Biochemist: The target is a DUF2795 domain-containing protein from Microbacterium: MTASVSRLDRFLAGMEYPATTDDLVREATRDGLSDEDLAVLDALPAARFDSSFDVRRAMVARHELIAA

The starting antibody Fv, numbered sequentially along each chain, is: VH: EVQLVESGGGLVQPGGSLRLSCAASGFTFGDSLMHWVRQAPGKGLEWVASILLNRGHTYYADSVKGRFTISADTSKNTAYLQMNSLRAEDTAVYYCARLTVNIILGSTTIYWGQGTLVTVSS VL: DIQMTQSPSSLSASVGDRVTITCRASQSIDDDLAWYQQKPGKAPKLLIYSASTLQSGVPSRFSGSRSGTDFTLTISSLQPEDFATYYCQQSNNLNGFQRTFGQGTKVEIK

Structure prediction before any mutation:
């Protein structure tokens, strides 16, 4: 998911941190992110994230666990 | 392979209630957005309700707000549609659908069940 | 509410014909539009999502395009298995979580 995540990238950079998973899903819905992005954010474990980098790392880790 | 099977349809009188189930098999609910979509006989598709399975955020079409409730039990890989105060215009085949995203492969998939018929008639 | 106006409501065509179906959104939906194929007695099948992205396993004769709020599904050379009803569906979340299908286009044998 590289060129197609510009809406998600801008959203994550603009969020106020720390943010919980529920905060991310709620704010992403309000900001009109795609169903694909909402589903991906919803799949994150219940957690508190300190930065957009930490969110992205969790997204990748989540999908590596599913693929294993 | 992922399969979705709807159940719980049938004949019911106006004002009655039914609970539809959408059982998933072959994998987990993980990164899924679930929908209920209905189709009246000879008519087009109409979105009914959606749920984000992990956080439980729910969304409804105006035509069903206050009467229908979507829910899920992730331990059973099953989503539900509780339909109350049923009306003749709710008569339709009800489909469940599951949007699944793989961010590593960059792919999106939607799975559909076969549908279950709900008939609301006196 | 976002309305999707789909046209035509039906068309007759022969195998090998180029077929074009359009949907117009009543307001901007970005690229948040999908095209579905449905055969009698069966669930819808996703053909195209994000306006122009072909779903895996869908033949390359199907394509989608966008110009503003106008969306087009094209079948470059119609095949016998393509006689079906086609629906567009918008899924834009900016003004609330709602989903709207076009009324459908029935593609019949001429």
């Amino acid at each position: 998911m590289t060129a197609s995540v510009s809406r998600l990238d801008r959203f994550l950079a603009g969020m106020e941190y720390p943010a919980t998973t529920d905060d991310l899903v709620r704010e992403a819905t309000r900001d009109g992110l795609s169903d694909e992005d909402l589903a991906v954010l919803d799949a994150l474990p219940a957690a508190r994230f300190d930065s957009s980098f930490d969110v992205r790392r969790a997204m990748v880790a989540r999908h590596e666990l599913i693929a294993a | 392979e992922v399969q979705l099977v709807e159940s719980g349809g049938g004949l019911v009188q106006p004002g009655g209630s039914l609970r539809l189930s959408c059982a998933a098999s072959g994998f987990t609910f993980g990164d899924s957005l679930m929908h209920w979509v209905r189709q009246a006989p000879g008519k087009g598709l109409e979105w009914v309700a959606s749920i984000l399975l992990n956080r439980g955020h729910t969304y409804y079409a105006d035509s069903v707000k206050g009467r229908f409730t979507i829910s899920a039990d992730t331990s059973k890989n099953t989503a539900y549609l509780q339909m109350n105060s049923l009306r003749a215009e709710d008569t339709a085949v009800y489909y469940c659908a599951r949007l699944t995203v793989n961010i590593i492969l960059g792919s999106t998939t939607i799975y559909w069940g076969q549908g279950t018929l709900v008939t609301v008639s006196s | 509410d976002i309305q999707m106006t789909q046209s035509p409501s039906s068309l007759s065509a022969s195998v090998g014909d180029r077929v074009t179906i359009t949907c117009r959104a009543s307001q901007s939906i970005d690229d948040d539009l999908a095209w579905y194929q449905q055969k009698p007695g069966k669930a819808p099948k996703l053909l195209i999502y994000s306006a122009s992205t072909l779903q895996s396993g869908v033949p390359s004769r199907f394509s989608g395009s966008r110009s503003g709020t106008d969306f087009t599904l094209t079948i470059s050379s119609l095949q016998p298995e393509d006689f079906a009803t086609y629906y567009c569906q918008q899924s834009n979340n900016l003004n609330g979580f709602q989903r709207t299908f076009g009324q459908g286009t029935k593609v019949e044998i001429k």

Structural biologist: None of these binders has been made or tested; structures and outcomes alike are predictions.

Biochemist: Is heavy Leu99 to Phe with light Arg99 to Tyr better, worse or a tie?

Structural biologist: Predicted to be far worse. Phe reaches beyond target Asp35 to Glu36 and Ala39, but Tyr gives up the arginine's salt bridge to Asp35. Leaving that carboxylate unpaired may be costly, though either mutation could be responsible.

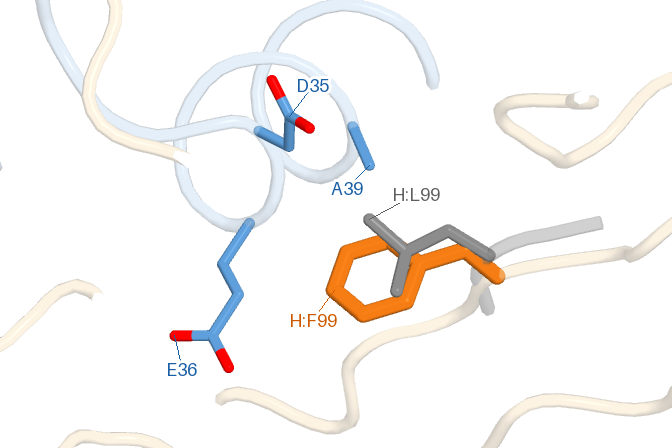
Heavy Leu99 to Phe, with the old side chain gray, the new one orange, and target Asp35, Glu36 and Ala39 blue. The close-ups each come from a single predicted structure, whose polar contacts are dashed; the discussion ignores those that don't recur across predictions.

Biochemist: Suppose we change heavy Leu52 to Asn. Does predicted binding drop?

Structural biologist: Yes, sharply. Leu rests against target Leu38 and Asp42, whereas the Asn variant cannot be placed reliably. A polar amide probably suits that leucine contact poorly.

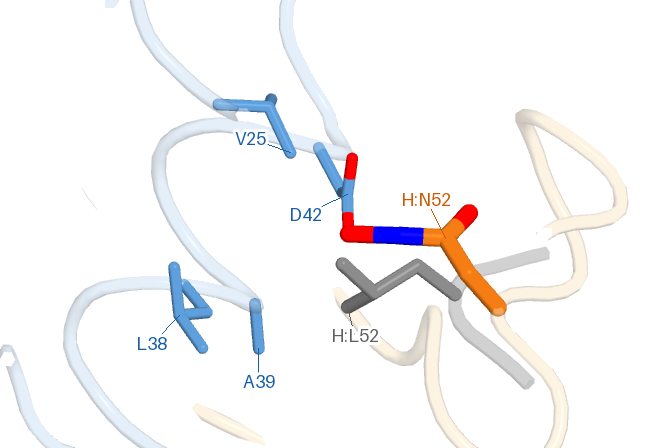
Heavy Leu52 to Asn, with target Leu38 and Asp42.

Biochemist: Is heavy Gly30 to Arg with heavy Leu52 to Val a gain or a loss?

Structural biologist: A predicted loss. Arg brings positive charge near target Arg62, and the shorter Val keeps target Asp42 but loses Leu38. Repulsion and thinner packing could both contribute.

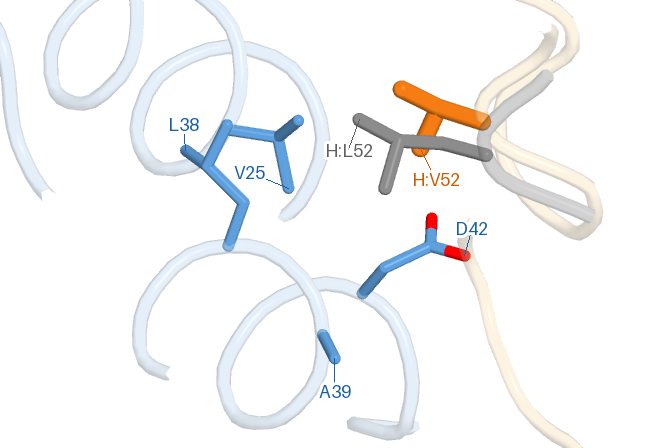
Heavy Leu52 to Val, with target Leu38 and Asp42.

Biochemist: Rate heavy Arg55 to Asn for affinity: positive, negative or null?

Structural biologist: Negative, as modelled. The backbone hydrogen bond to target Asp42 survives, but packing moves from target Thr21 and Asp42 to Val25. Heavy Asn54 also loses a bond to Asp42, perhaps loosening the loop's hold.

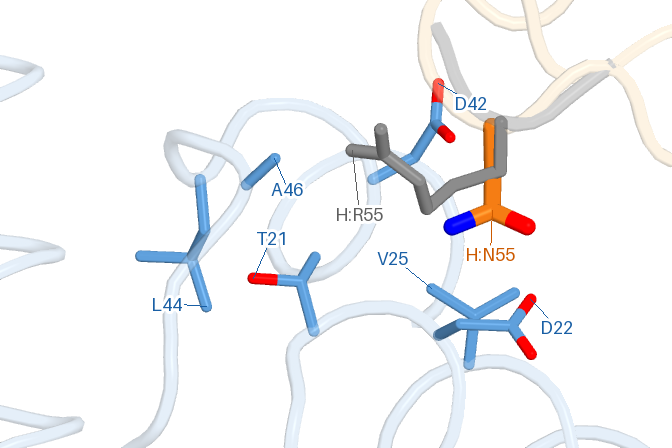
Heavy Arg55 to Asn, with target Thr21, Val25 and Asp42.

Biochemist: How would you tag heavy Ile104 to Leu?

Structural biologist: A predicted tie. Both isomers lie against target His63, and Leu's added contact with Glu64 brings no evident benefit. The starting design remains the current lead.

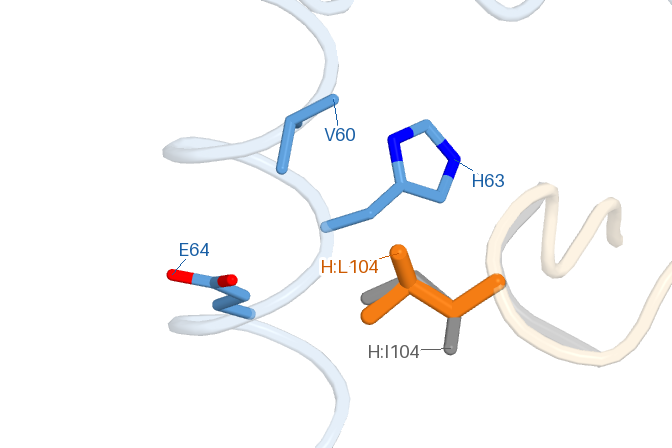
Heavy Ile104 to Leu, with target His63 and Glu64.

Biochemist: Assume heavy Tyr59 to His and heavy Leu99 to Ala. Does binding fall?

Structural biologist: Yes, it is predicted to fall, and the antibody binds in a different orientation. Heavy position 59 trades packing on target Thr29 for a hydrogen bond to Asp35, while heavy 99 moves from target Asp35 to Thr2. The larger originals may help set the pose.

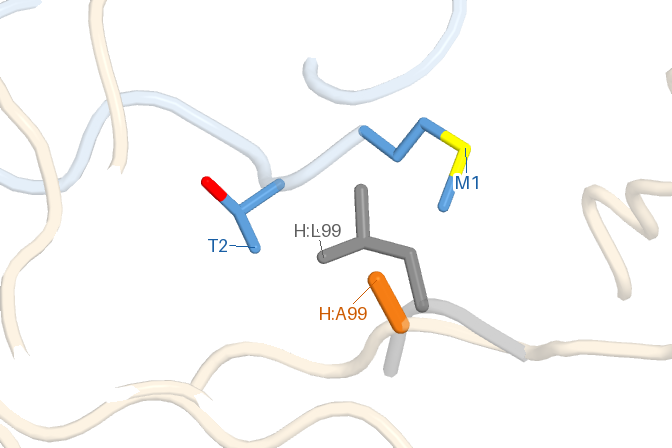
Heavy Leu99 to Ala, with the old binder laid onto the new pose beside target Met1 and Thr2.

Biochemist: Do you see a gain or a loss in heavy His57 to Phe with light Asp32 to Arg?

Structural biologist: A predicted gain, and this becomes the current lead. Phe packs against target Asp22 and Val25, giving up histidine's hydrogen bond to Asp22. Arg hydrogen-bonds to the target's Gly32 backbone and touches Ser34, but replaces a salt bridge to target Arg7 with a like-charge pairing. The new contacts may outweigh that cost; neither mutation can be credited alone.

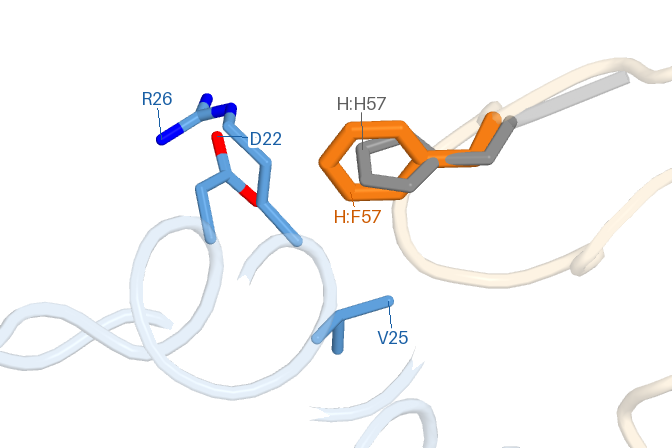
Heavy His57 to Phe, with target Asp22, Val25 and Arg26.

Biochemist: How does heavy Ser32 to Arg rate?

Structural biologist: Negative for predicted affinity. Ser hydrogen-bonds to target Asp42 and the Ala39 backbone, while Arg only grazes them. It seems too long for those close bonds, and new packing by heavy Asp31 does not compensate.

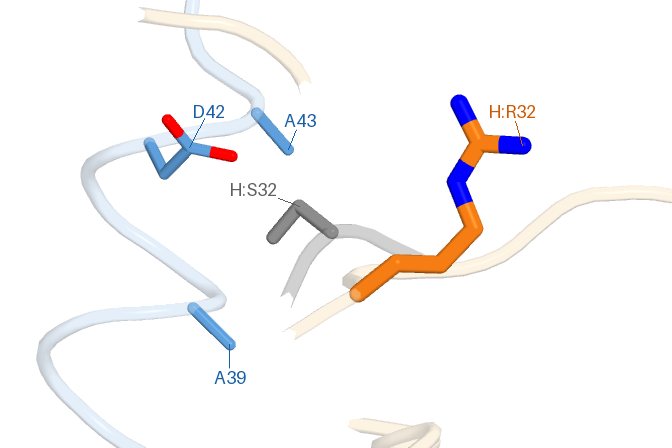
Heavy Ser32 to Arg, with target Ala39 and Asp42.

Biochemist: Better, worse or a tie for heavy Phe57 to Ile with heavy Ile103 to Thr?

Structural biologist: Worse, by prediction. Ile loses the ring's contact with target Asp22 and scarcely reaches Val25. Thr keeps target Val40 but loses His63. Both substitutions shed nonpolar surface, a plausible cause.

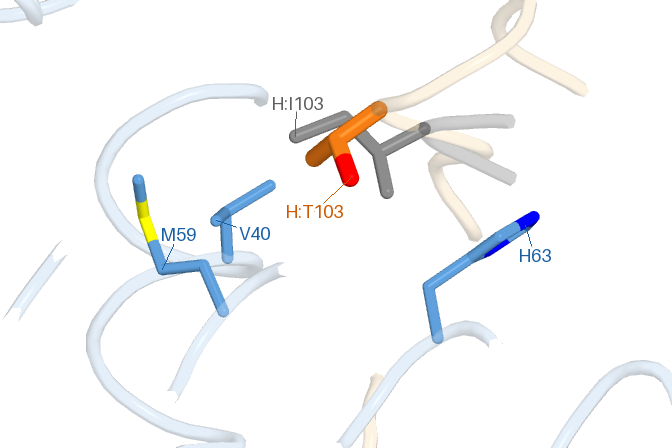
Heavy Ile103 to Thr, with target Val40 and His63.

Biochemist: With heavy Asp31 to Tyr and light Asn92 to Ser, does binding drop?

Structural biologist: No, it is predicted to rise, and both join the current lead. Neither old residue has a steady target contact. Tyr covers target Ala39, Val40, Ala43 and Ile66, while Ser just brushes target Gly32. Covering that nonpolar patch probably helps, even as heavy Ser32 loses its bonds, but this step does not isolate the tyrosine.

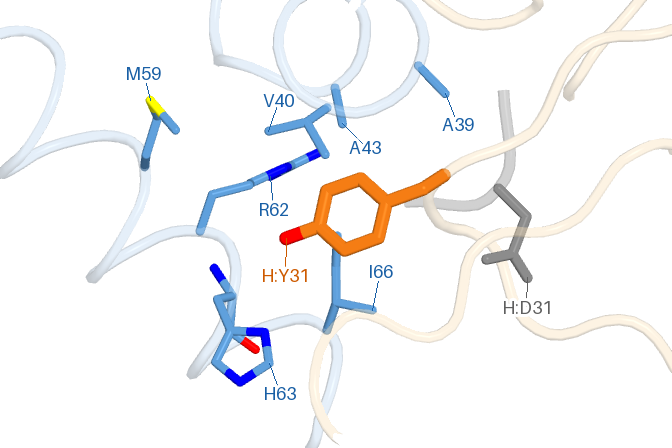
Heavy Asp31 to Tyr, with target Ala39, Val40, Ala43 and Ile66.

Biochemist: Would heavy Phe57 to Gly with light Asn93 to Asp be a gain or a loss?

Structural biologist: A large predicted loss, with no dependable pose to inspect. Gly removes the ring lying on target Asp22, Val25 and Arg26. Light Asn93 hydrogen-bonds to target Asp35 and the Leu33 backbone; Asp lacks its amide donor and might repel Asp35.

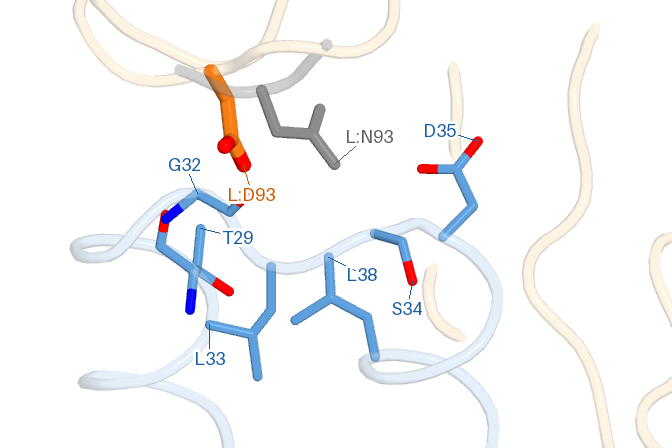
Light Asn93 to Asp, with target Gly32, Leu33 and Asp35.

Biochemist: Rate heavy Leu52 to Tyr with light Arg32 to Gln.

Structural biologist: Negative, as computed. Tyr leaves target Leu38 and Asp42 to bond with Thr29, and Gln loses the bond to target Gly32. The pose shifts, drawing heavy Tyr31 off much of its nonpolar patch. The new ring may be too bulky for leucine's place.

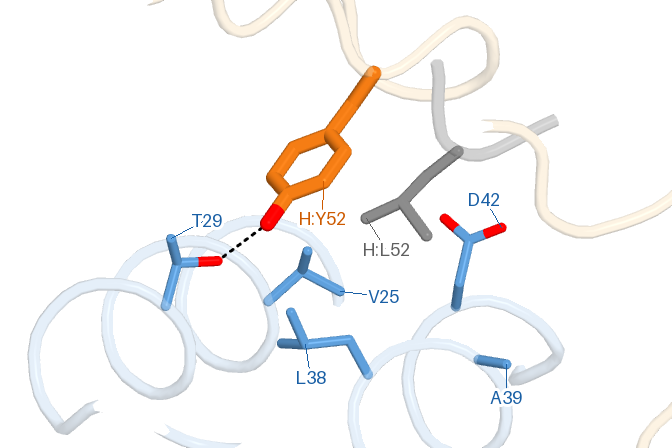
Heavy Leu52 to Tyr, with target Thr29, Leu38 and Asp42.

Biochemist: Which tag fits heavy Leu33 to Ile with heavy Leu99 to Ile?

Structural biologist: Worse, in the prediction. Both isoleucines sit against target Asp35, and heavy Ile33 adds target Ala39. However, light Asn93 loses its bond to Asp35 and heavy Leu52 loses target Leu38. Branching nearer the backbone may disturb these neighbours.

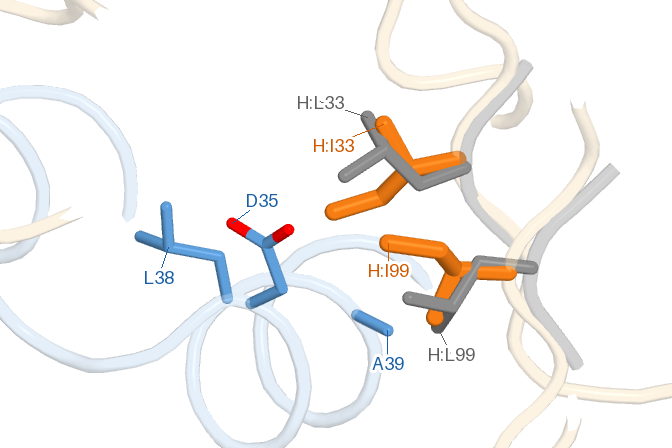
Heavy Leu33 to Ile and Leu99 to Ile, with target Asp35, Leu38 and Ala39.

Biochemist: Suppose heavy Gly56 to His and heavy Tyr59 to Gln. Is binding expected to drop?

Structural biologist: Yes, steeply. Gly skims target Asp42, whereas His finds no steady partner. Gln loses tyrosine's packing and hydrogen bond at target Thr29. That loss, or the loss of glycine's backbone freedom, could explain it.

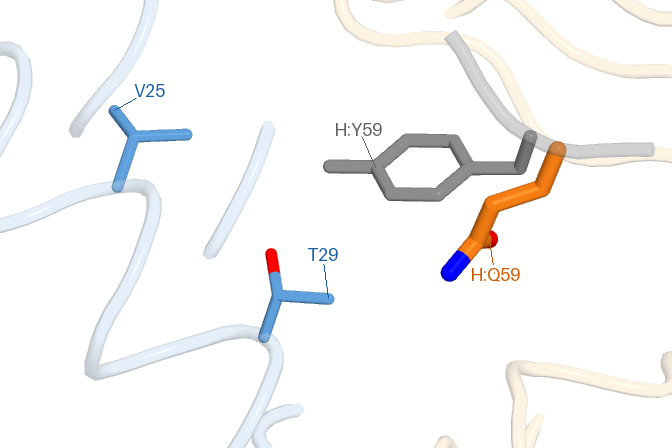
Heavy Tyr59 to Gln, with target Val25 and Thr29.

Biochemist: In your view, is heavy Arg55 to Thr a gain or a loss?

Structural biologist: A predicted gain, carried into the current lead. Arg's salt bridge to target Asp22 goes, along with its contacts at Thr21 and Ala46. Thr keeps the backbone bond to target Asp42 and adds a side-chain bond. The heavy Leu53 backbone also gains a bond to Asp42, while heavy Asn54 loses one. Since Asn fares worse here in an earlier lead, the hydroxyl's placement probably matters more than shortening alone.

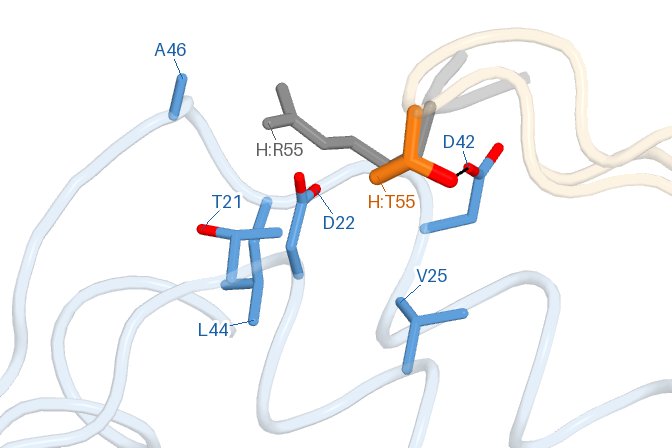
Heavy Arg55 to Thr, with target Thr21, Asp22, Asp42 and Ala46.

Biochemist: Is heavy Val101 to Pro with heavy Ile103 to Tyr positive, negative or null?

Structural biologist: About null for predicted affinity, so neither is kept. Pro retains target Glu36 and adds Ala39, while Tyr exchanges target His63 for Val40, Met59 and Val60. Lost hydrogen bonds elsewhere, including heavy Thr108's to target Glu36, may offset the added packing.

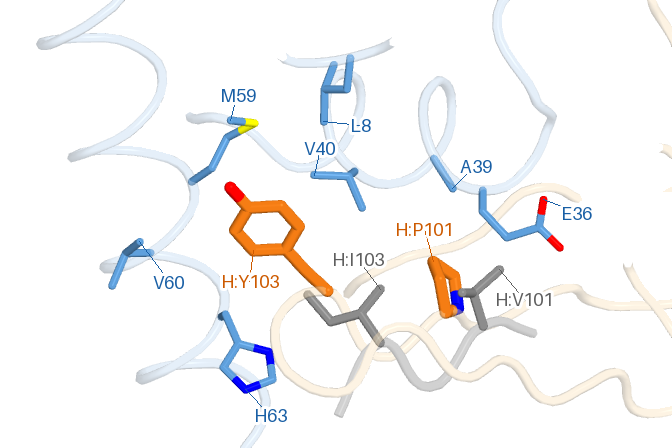
Heavy Val101 to Pro and Ile103 to Tyr, with target Glu36, Val40, Met59 and His63.

Biochemist: Is heavy Leu52 to Phe with light Phe97 to Tyr better, worse or a tie?

Structural biologist: Predicted to be worse. Heavy Phe52 keeps leucine's contacts and adds target Val25. Light Tyr97 leaves target Leu38 for Thr29 and a bond to Asp35. Meanwhile, heavy Tyr59 and light Asn93 lose their bonds to those same two residues, suggesting that the new contacts displace useful ones.

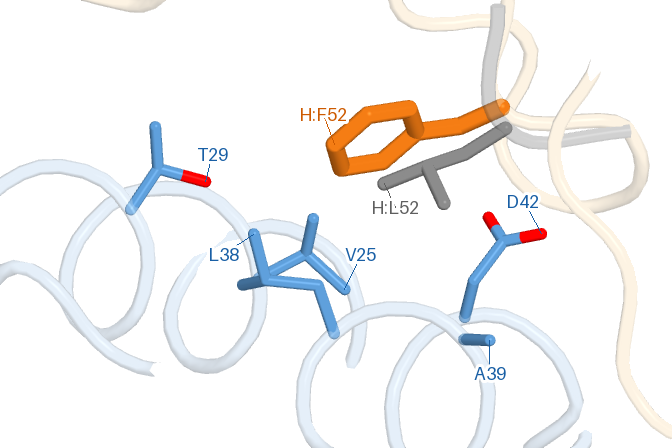
Heavy Leu52 to Phe, with target Val25, Leu38 and Asp42.

Biochemist: Which design is best overall?

Structural biologist: The one combining heavy Asp31 to Tyr, Arg55 to Thr and His57 to Phe with light Asp32 to Arg and Asn92 to Ser. It is predicted to bind far better than the start, with a confidently modelled interface: VH: EVQLVESGGGLVQPGGSLRLSCAASGFTFGYSLMHWVRQAPGKGLEWVASILLNTGFTYYADSVKGRFTISADTSKNTAYLQMNSLRAEDTAVYYCARLTVNIILGSTTIYWGQGTLVTVSS VL: DIQMTQSPSSLSASVGDRVTITCRASQSIDDRLAWYQQKPGKAPKLLIYSASTLQSGVPSRFSGSRSGTDFTLTISSLQPEDFATYYCQQSSNLNGFQRTFGQGTKVEIK

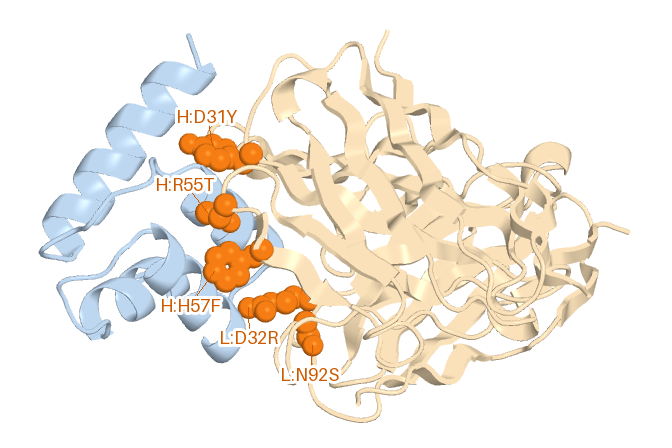
The final complex, with the target pale blue, the binder pale orange and the mutated side chains as orange spheres.

Biochemist: What does this target want from a binder?

Structural biologist: The predictions favor polar partners for two target aspartates. Asp35 takes a salt bridge from light Arg99 and a hydrogen bond from light Asn93. Asp42 takes hydrogen bonds from heavy residues 53 to 55, with a small hydroxyl side chain at 55.

Around these, they favor aromatic rings: heavy Tyr31 on target Ala39, Val40, Ala43 and Ile66, heavy Phe57 on target Asp22, Val25 and Arg26, and heavy Tyr59 on target Thr29. Heavy Leu52 and light Phe97 cover target Leu38, light Arg32 reaches the target's Gly32 backbone, and nonpolar side chains at heavy 103 and 104 meet target His63, with some room for variation.

They disfavor replacing heavy Leu52 or Leu99, trimming the rings at heavy 57 and 59, putting Arg at heavy 32, or removing the partners of target Asp35. Much of this rests on paired mutations, so individual preferences remain inferences.